Side-chain swaps in a nanobody designed against HmoA

The starting design is a 125-residue nanobody that sits across helices and strands of the heme-degrading monooxygenase HmoA from Streptosporangiales. All structures and binding effects here are model predictions, and experiments might show something different.

Target: MSVRMMLFSFVDPEREQEFEAAFSKVRERVATMPGHIRDELLRLEGVSGSYVLISEWEKREQFTEWLESPAHDSMTAEMRPYFVRPSEMRFYSLRVPSSRG

Starting binder: DVQLVESGGGLVNPGGSLRLSCAASGRTSDIYATGWFRQAPGKEREFVVAILKHGFTMDAVSLEGRFTISRDNAKNTVYLQINSLRPEDTAVYYCASSLKKRFDRVYDPSYYQYWGQGTLVTVSS

Structure prediction before any mutation:
């Protein structure tokens, strides 16, 4: 059953465009990882600097293997300078999948 | 082994703020997760928040974002900032650490291998 990780991130409001560009580059690298399905970046409407990164994986174990690997740090390094405080991670199991392909 | 020492507890007025400290010594480079728990009289230990070695936090949703964890790696110290204190926040606050790479277990006190002695926070009514 696929899983969703949500990362609630807080970014320097003056550097949103740079952060979004960095995310796009990081996403291309992460897309090569076994079990990775998709990443999306959402900004809270009306609130500068407040983002949710949604990362979708086939299995929790594949996300965990990537998170704990040395590759994780190198792949995500480009995004890290923009965070102004620690990001909150929440991990969800998919209970009711979409009926659309 | 890891030793943890909490400090910063005390008596505060409602609406006030406190910062608790958890100083770690020993095998600090092996710590995967550091969490804060609290225990009010007659209650079980309650998960508050944890920080992982990667810097990600995992918060108890029921606490409405009033509790913020941070880390100073140079001092091997983890902090808990408690804002907008309420009488129901009165508890002994414990820090705990685990070397096990199981972020899915951080809410469970049995996951943590090392515990501090606790620091009392009292919010006057």
């Amino acid at each position: 059953m696929s899983v969703r990780m949500m990362l609630f991130s807080f970014v320097d409001p003056e550097r949103e465009q740079e952060f979004e560009a960095a995310f796009s580059k990081v996403r291309e690298r992460v897309a090569t990882m076994p079990g990775h399905i998709r990443d999306e970046l959402l900004r809270l409407e009306g609130v500068s600097g407040s983002y949710v990164l949604i990362s979708e994986w086939e299995k929790r174990e594949q996300f965990t293997e990537w998170l704990e690997s040395p590759a994780h740090d190198s792949m995500t390094a480009e995004m890290r300078p923009y965070f102004v405080r620690p990001s909150e991670m929440r991990f969800y199991s998919l209970r009711v999948p979409s009926s659309r392909g | 082994d890891v030793q943890l020492v909490e400090s910063g507890g005390g008596l505060v007025n409602p609406g006030g703020s406190l910062r608790l400290s958890c100083a770690a010594s020993g095998r600090t480079s092996d710590i995967y997760a550091t969490g804060w728990f609290r225990q009010a009289p007659g209650k079980e230990r309650e998960f508050v928040v944890a920080i992982l070695k990667h810097g990600f936090t995992m918060d108890a949703v029921s606490l409405e974002g009033r509790f913020t964890i941070s880390r100073d790696n140079a001092k091997n110290t983890v902090y808990l900032q408690i804002n907008s204190l309420r009488p129901e926040d009165t508890a002994v606050y414990y820090c705990a650490s685990s070397l096990k790479k199981r972020f899915d277990r951080v809410y469970d006190p049995s996951y943590y291998q090392y515990w501090g002695q606790g620091t009392l926070v009292t919010v006057s009514s």

Numbering is sequential along each chain, with no antibody scheme. In the binder's CDR2, Thr57 pairs its backbone with the target strand at Ser87 and Met89, while Phe56 nestles among target Leu7, Leu67, His72 and Met89. In CDR3, Phe103 covers target Phe63, Thr64, Leu67, Met89 and Phe91, and Asp104 forms a salt bridge with target Arg60. Binder Tyr32, Lys53, His54 and Lys101 surround target Glu68. Each variant is compared with its parent, the best design so far.

The interface with the target after K101R is predicted to be about as stable as before. Where lysine rests against target Glu68, arginine also hydrogen-bonds to the backbone of Glu68 and Ser69 and forms a salt bridge with Asp73. Binder Tyr32 and Lys53 let go of Glu68, though, which may cancel the gain. The parent stays.

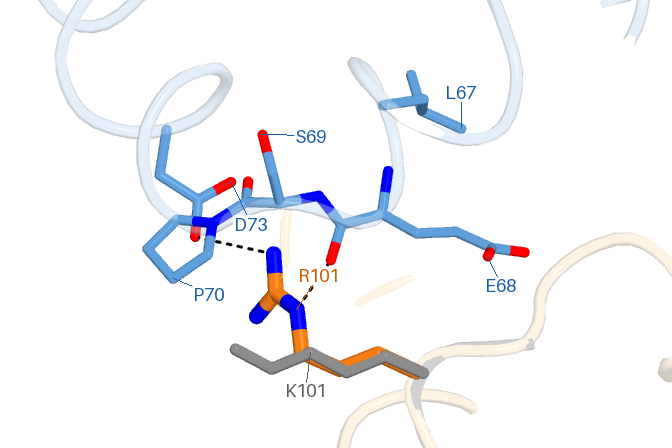
K101R, with the old side chain in gray, the new one in orange, and target Glu68, Ser69 and Asp73 in blue. Dashes in these pictures mark polar contacts in a single prediction; a bond that most other predictions lack is treated as absent in the text.

Here's the takeaway for F103Y/D104P: predicted binding deteriorates sharply. The variant has no reliable placement on the target. It adds a hydroxyl to a ring that sat on a largely hydrophobic patch and replaces the partner of target Arg60 with a rigid proline, so either swap could be responsible.

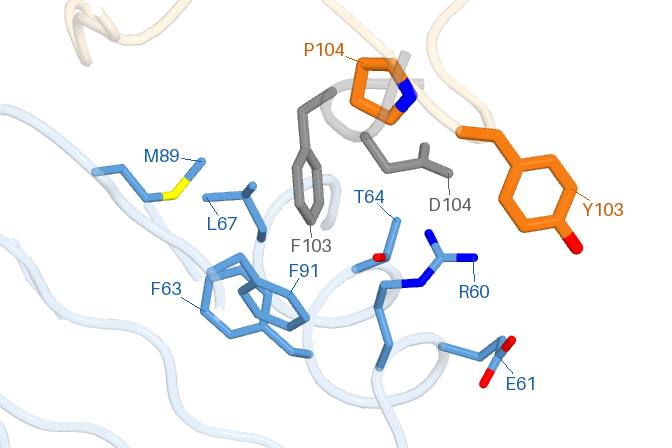
F103Y/D104P laid onto the parent's pose, near target Arg60, Phe63, Leu67, Met89 and Phe91.

What happens to modelled binding with L52Y is that it goes down a long way. This CDR2 leucine only grazes target Met89, yet with tyrosine the binder finds no convincing position. Perhaps the larger ring doesn't fit.

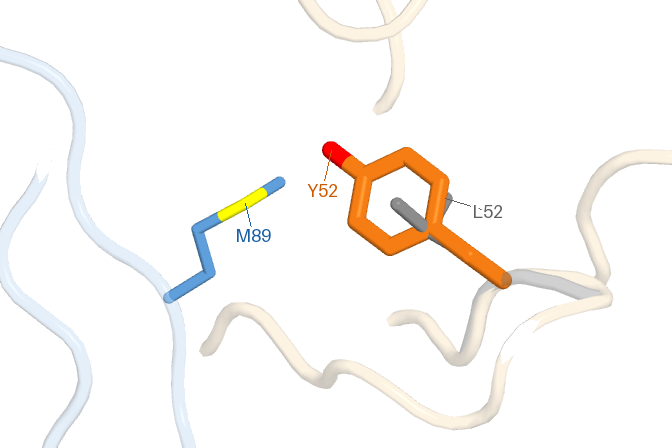
L52Y laid onto the parent's pose, beside target Met89.

The D104S variant of the binder loses predicted affinity. Aspartate lies against target Arg60 and pairs with its charge, whereas serine just brushes target Thr64 and Glu68. Losing that salt bridge is a likely cause, though binder Tyr32 and Lys53 also release Glu68.

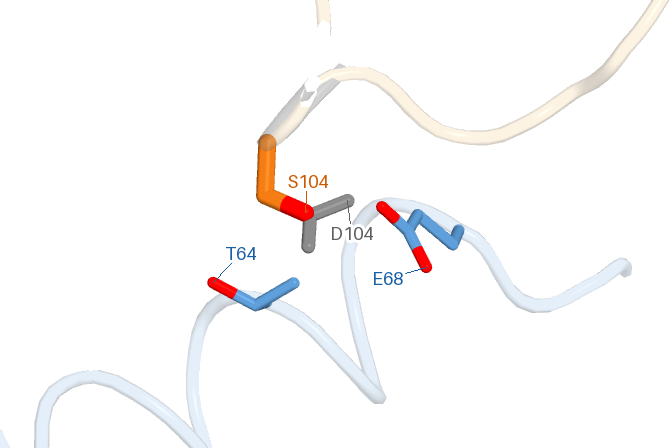
D104S with target Thr64 and Glu68.

The modelled interface after L52S is plausibly less stable. Serine makes no lasting contact with the target, and neighbouring binder Lys53 and His54 lose their bonds to target Glu68. Since both a larger and a smaller residue fare worse, leucine may be supporting the shape of CDR2.

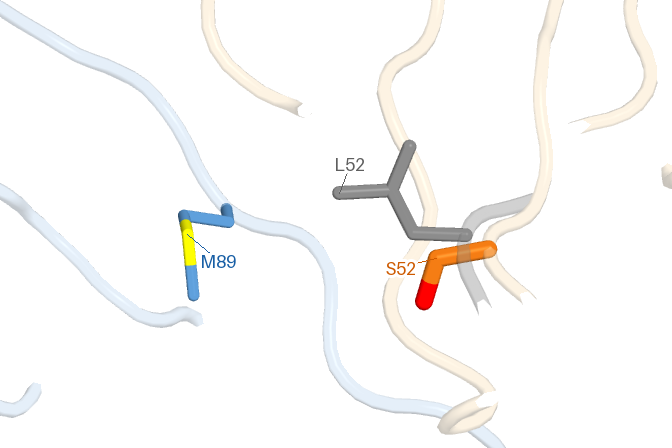
L52S with target Met89.

The takeaway for F56Y/K101R is that predicted binding improves greatly. Tyrosine keeps the phenylalanine's packing partners and adds a hydrogen bond to target His72. Arginine again reaches target Glu68, Ser69 and Asp73, and binder Lys53 moves its salt bridge from Glu68 to Asp73. K101R alone makes little difference, so the gain seems to need the tyrosine, by itself or together with the arginine. Both swaps carry forward into the new parent.

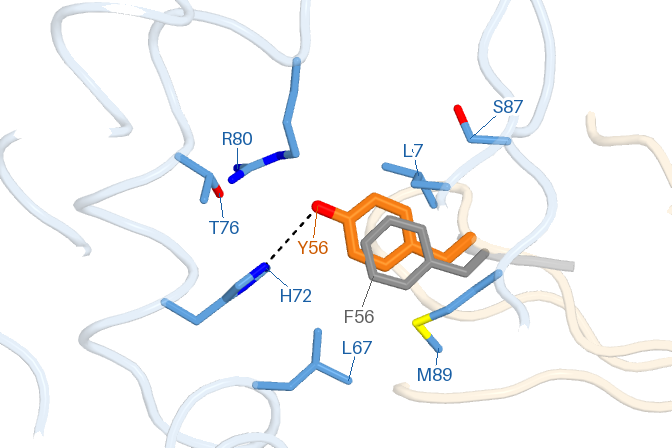
F56Y among target Leu7, Leu67, His72 and Met89.

With K53V, computed binding stays put. The CDR2 lysine's salt bridge to target Asp73 disappears, and valine finds no steady partner. The bridge may be dispensable because binder Arg101 already pairs with that carboxylate. The parent keeps its lysine.

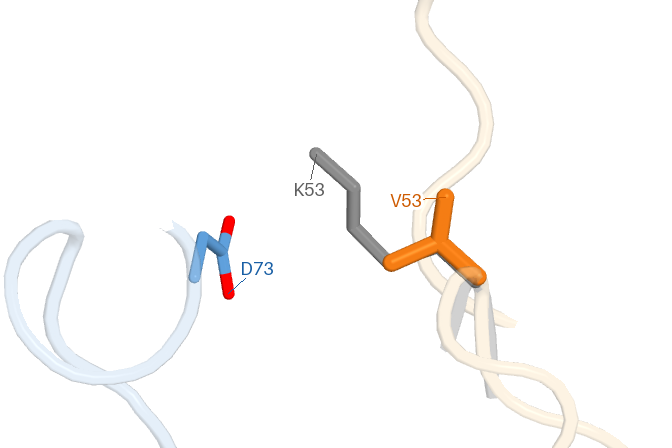
K53V with target Asp73.

The Y56K variant is predicted to lose a great deal of affinity. Tyrosine fits among target Leu7, Leu67, His72 and Met89, while the lysine version cannot be placed with confidence. Putting a flexible, charged chain where a ring covers mostly nonpolar surface is probably costly.

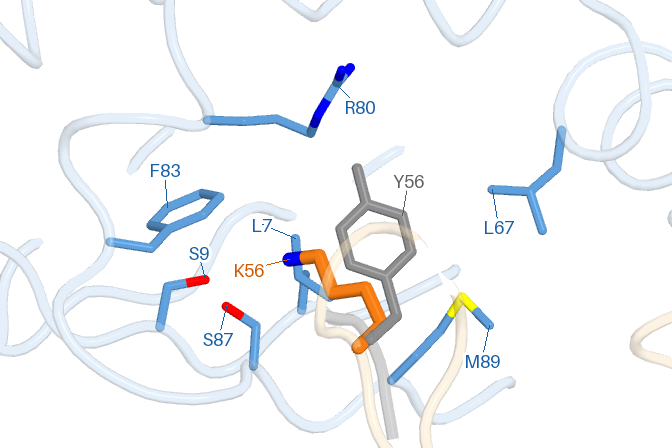
Y56K laid onto the parent's pose, among target Leu7, Leu67, Arg80 and Met89.

The interface after H54I is predicted to be more stable. The CDR2 histidine touches target His72 and hydrogen-bonds to Asp73, whereas isoleucine lies against His72 and Arg80. Nonpolar packing may suit this spot better, but the contacts don't fully explain the gain, since binder Lys53 loses its salt bridge and binder Tyr56 its hydrogen bond. This variant becomes the parent.

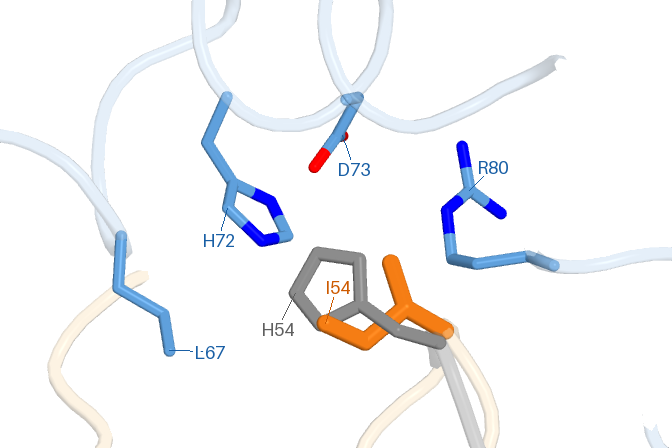
H54I with target His72, Asp73 and Arg80.

Here's the takeaway for T57F: modelled binding improves. Phenylalanine preserves the backbone hydrogen bonds to target Ser87 and Met89 and lays its ring along Pro86, Ser87 and Glu88. Strand pairing uses the main chain, leaving the side chain free to cover more surface, which is the likely benefit. Nearby, binder Leu52 picks up target Leu67, while binder Tyr56 leaves Leu67 and His72. The swap joins the parent.

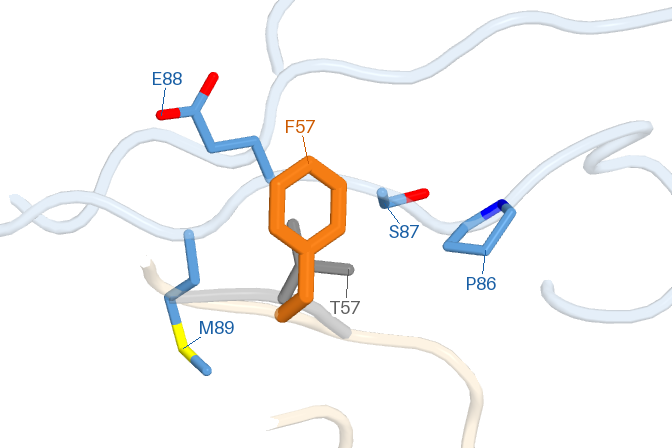
T57F along target Pro86, Ser87, Glu88 and Met89.

What happens to predicted binding with R101K is that it goes down. Lysine retains the salt bridge to target Asp73 and the contacts with Glu68, but misses the Ser69 backbone and Pro70. Positive charge alone seems insufficient, as arginine's broad guanidinium group can serve more acceptors at once.

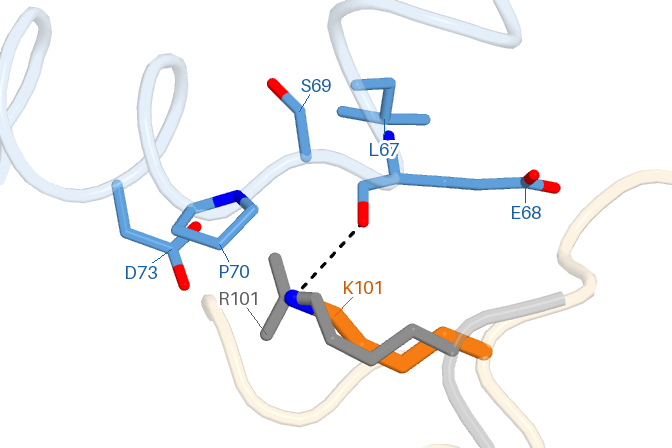
R101K with target Glu68, Ser69, Pro70 and Asp73.

The R101F variant suffers a large loss of computed affinity. The ring still leans on target Glu68, but it can neither donate hydrogen bonds to the backbone nor pair with target Asp73. Bulk is apparently no substitute for those polar links.

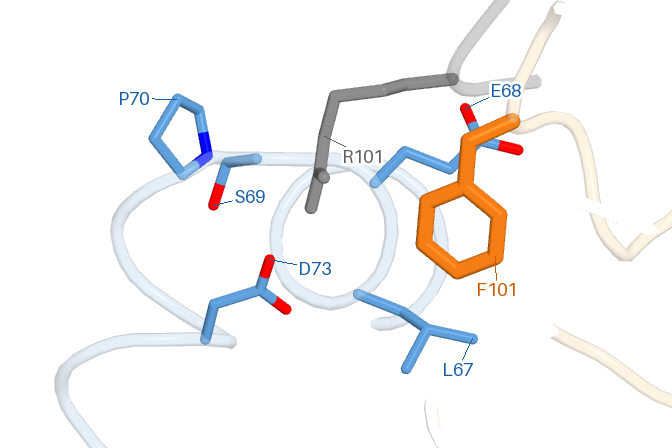
R101F beside target Glu68, Ser69, Pro70 and Asp73.

After Y56I, the modelled interface is plausibly less stable. In this parent the tyrosine touches target Leu7, Arg80, Ser87 and Met89, and isoleucine reaches only Leu7 and Met89. Keeping that hydrophobic contact may be why the penalty is milder than lysine's, although that comparison involves different parents.

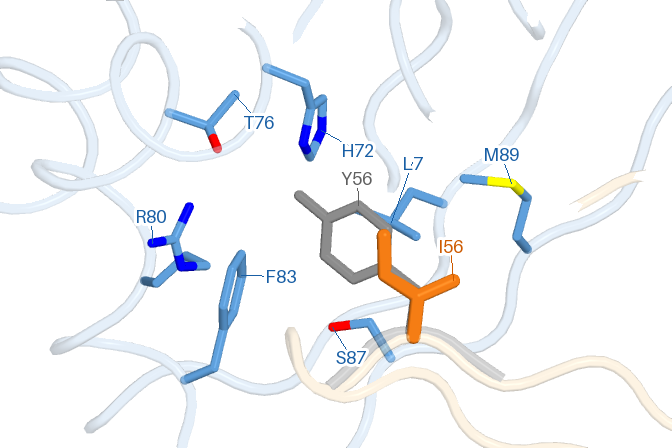
Y56I among target Leu7, Arg80, Ser87 and Met89.

For R101D, the takeaway is that predicted binding deteriorates severely. Aspartate gives up arginine's hydrogen bonds and salt bridge and puts a negative charge beside target Glu68. Repulsion from this acidic patch probably adds to the loss.

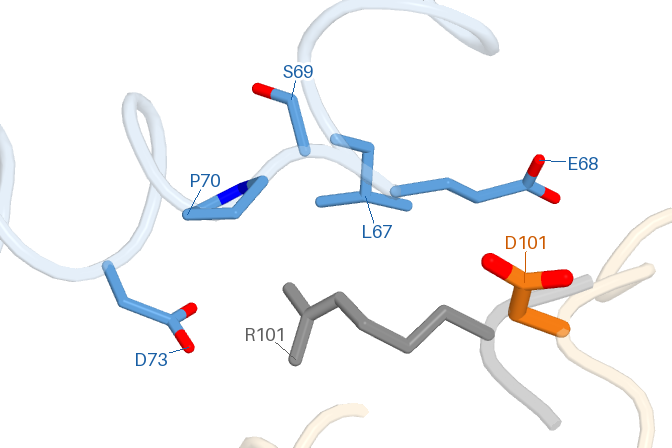
R101D near target Glu68, Ser69, Pro70 and Asp73.

With Y32R/G55T, expected binding goes down steeply. No dependable pose emerges. In the parent, Tyr32 of CDR1 only skims target Leu67 and Glu68, while Gly55 of CDR2 makes a backbone hydrogen bond with target Ser87. Branched threonine may resist a backbone shape that glycine adopts easily, but this variant cannot separate the two swaps.

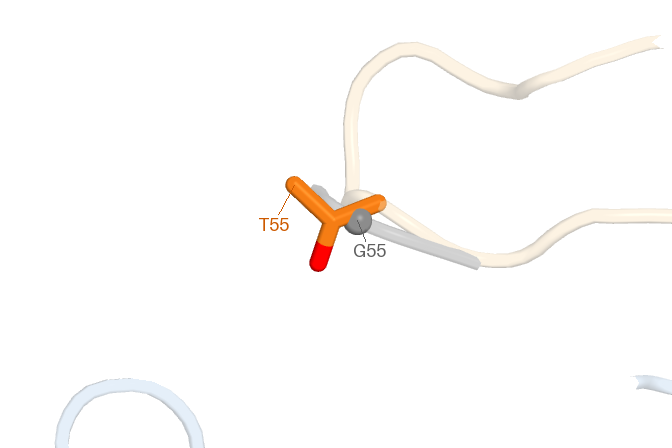
G55T, with no target residue close enough to be drawn.

The Y32R variant, with binder Gly55 intact, loses predicted affinity. Arginine forms no stable contact despite the nearby acidic target residues, and binder Leu52 and Ile54 lose their packing, so the tyrosine may help indirectly by positioning the loops. The drop is smaller than for the pair, suggesting that G55T adds damage.

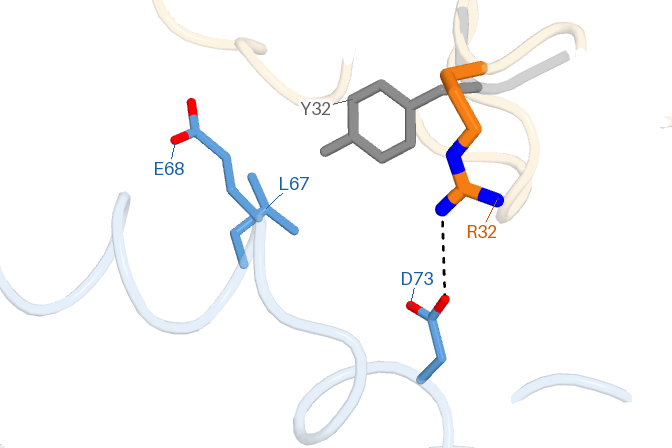
Y32R with target Leu67, Glu68 and Asp73.

The interface after R101Y is computed to be less stable. Like phenylalanine, tyrosine keeps only the packing against target Glu68, so the missing polar links are again the likely cost. The contacts don't explain why it loses less than phenylalanine does.

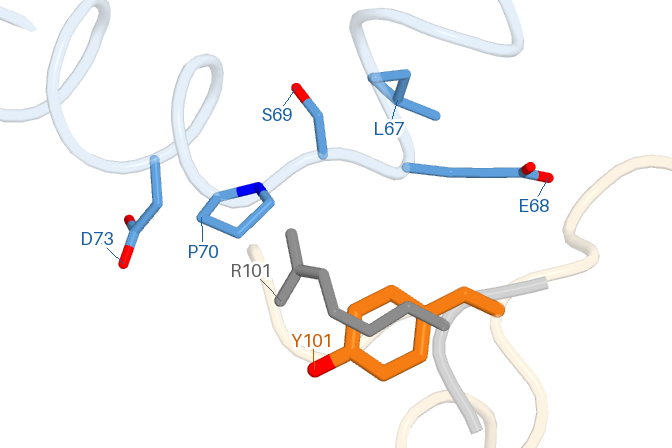
R101Y with target Glu68, Ser69, Pro70 and Asp73.

Here's the takeaway for Y32N/F57T: modelled binding deteriorates greatly. Asparagine has no steady hold on the target, and threonine keeps the strand pairing but gives up the ring's packing along target Pro86 to Glu88. The earlier gain from T57F suggests that reversing it contributes, though each swap's share is unknown.

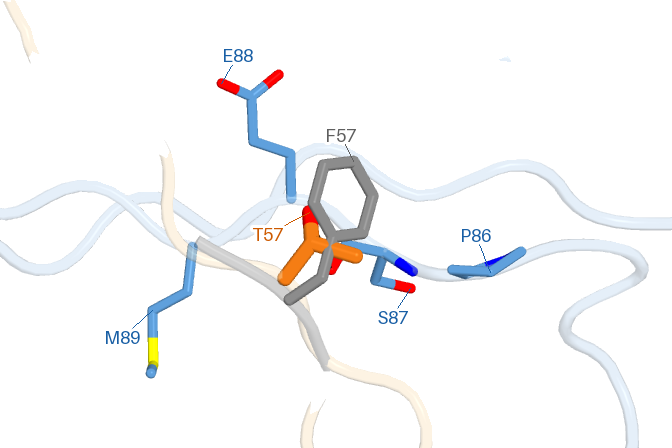
F57T along target Pro86, Ser87, Glu88 and Met89.

What happens to predicted binding with R102K is that it stays put. Either CDR3 side chain makes only glancing contact with target Glu68, and the charge is unchanged. Binder Asp104 regains its salt bridge with target Arg60 without any clear benefit, and the parent is retained.

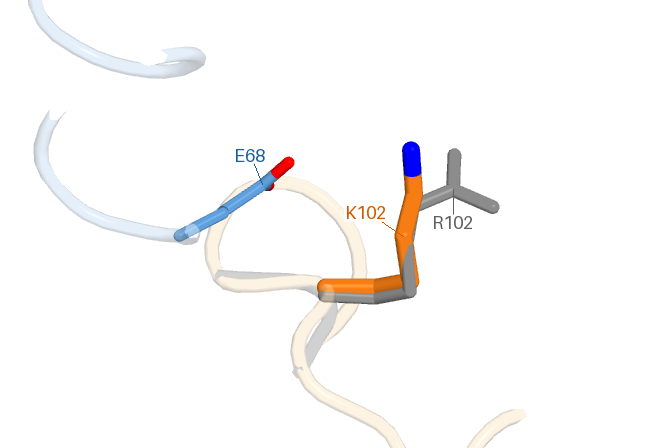
R102K with target Glu68.

The best design overall is H54I/F56Y/T57F/K101R, which is predicted to bind far better than the start and has a confidently modelled interface.

Final binder: DVQLVESGGGLVNPGGSLRLSCAASGRTSDIYATGWFRQAPGKEREFVVAILKIGYFMDAVSLEGRFTISRDNAKNTVYLQINSLRPEDTAVYYCASSLKRRFDRVYDPSYYQYWGQGTLVTVSS

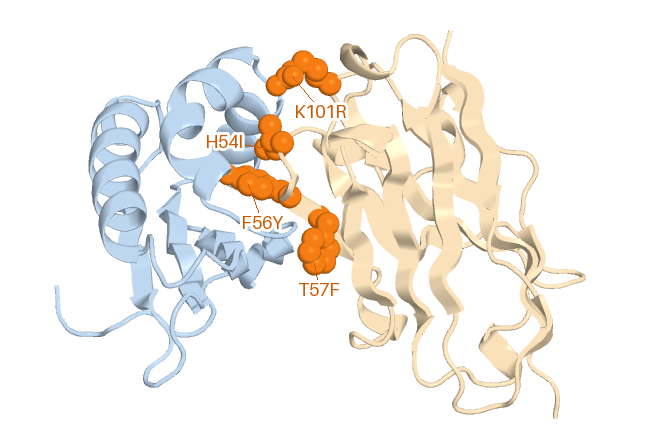
The whole final complex, with the target in pale blue, the binder in pale orange, and the side chains changed by H54I/F56Y/T57F/K101R as orange spheres.

Against this target, the predictions favor a CDR2 that pairs its backbone with the target strand at Ser87 and Met89 and covers the surrounding surface with large side chains. That means binder Phe57 along the strand, an aromatic Tyr56 against target Leu7 and Met89, and a nonpolar Ile54 beside target Arg80. In CDR3, binder position 101 does best with arginine, which engages both target Asp73 and the backbone of Glu68 and Ser69, while binder Phe103 covers target Leu67, Met89 and Phe91.

The predictions also favor keeping binder Tyr32, Leu52, Asp104 and probably Gly55, even where direct contact is light, whereas binder positions 53 and 102 tolerate the swaps tried. They argue against lysine or a smaller aliphatic residue at binder position 56, an acidic or aromatic residue at 101, and a large change of size at 52.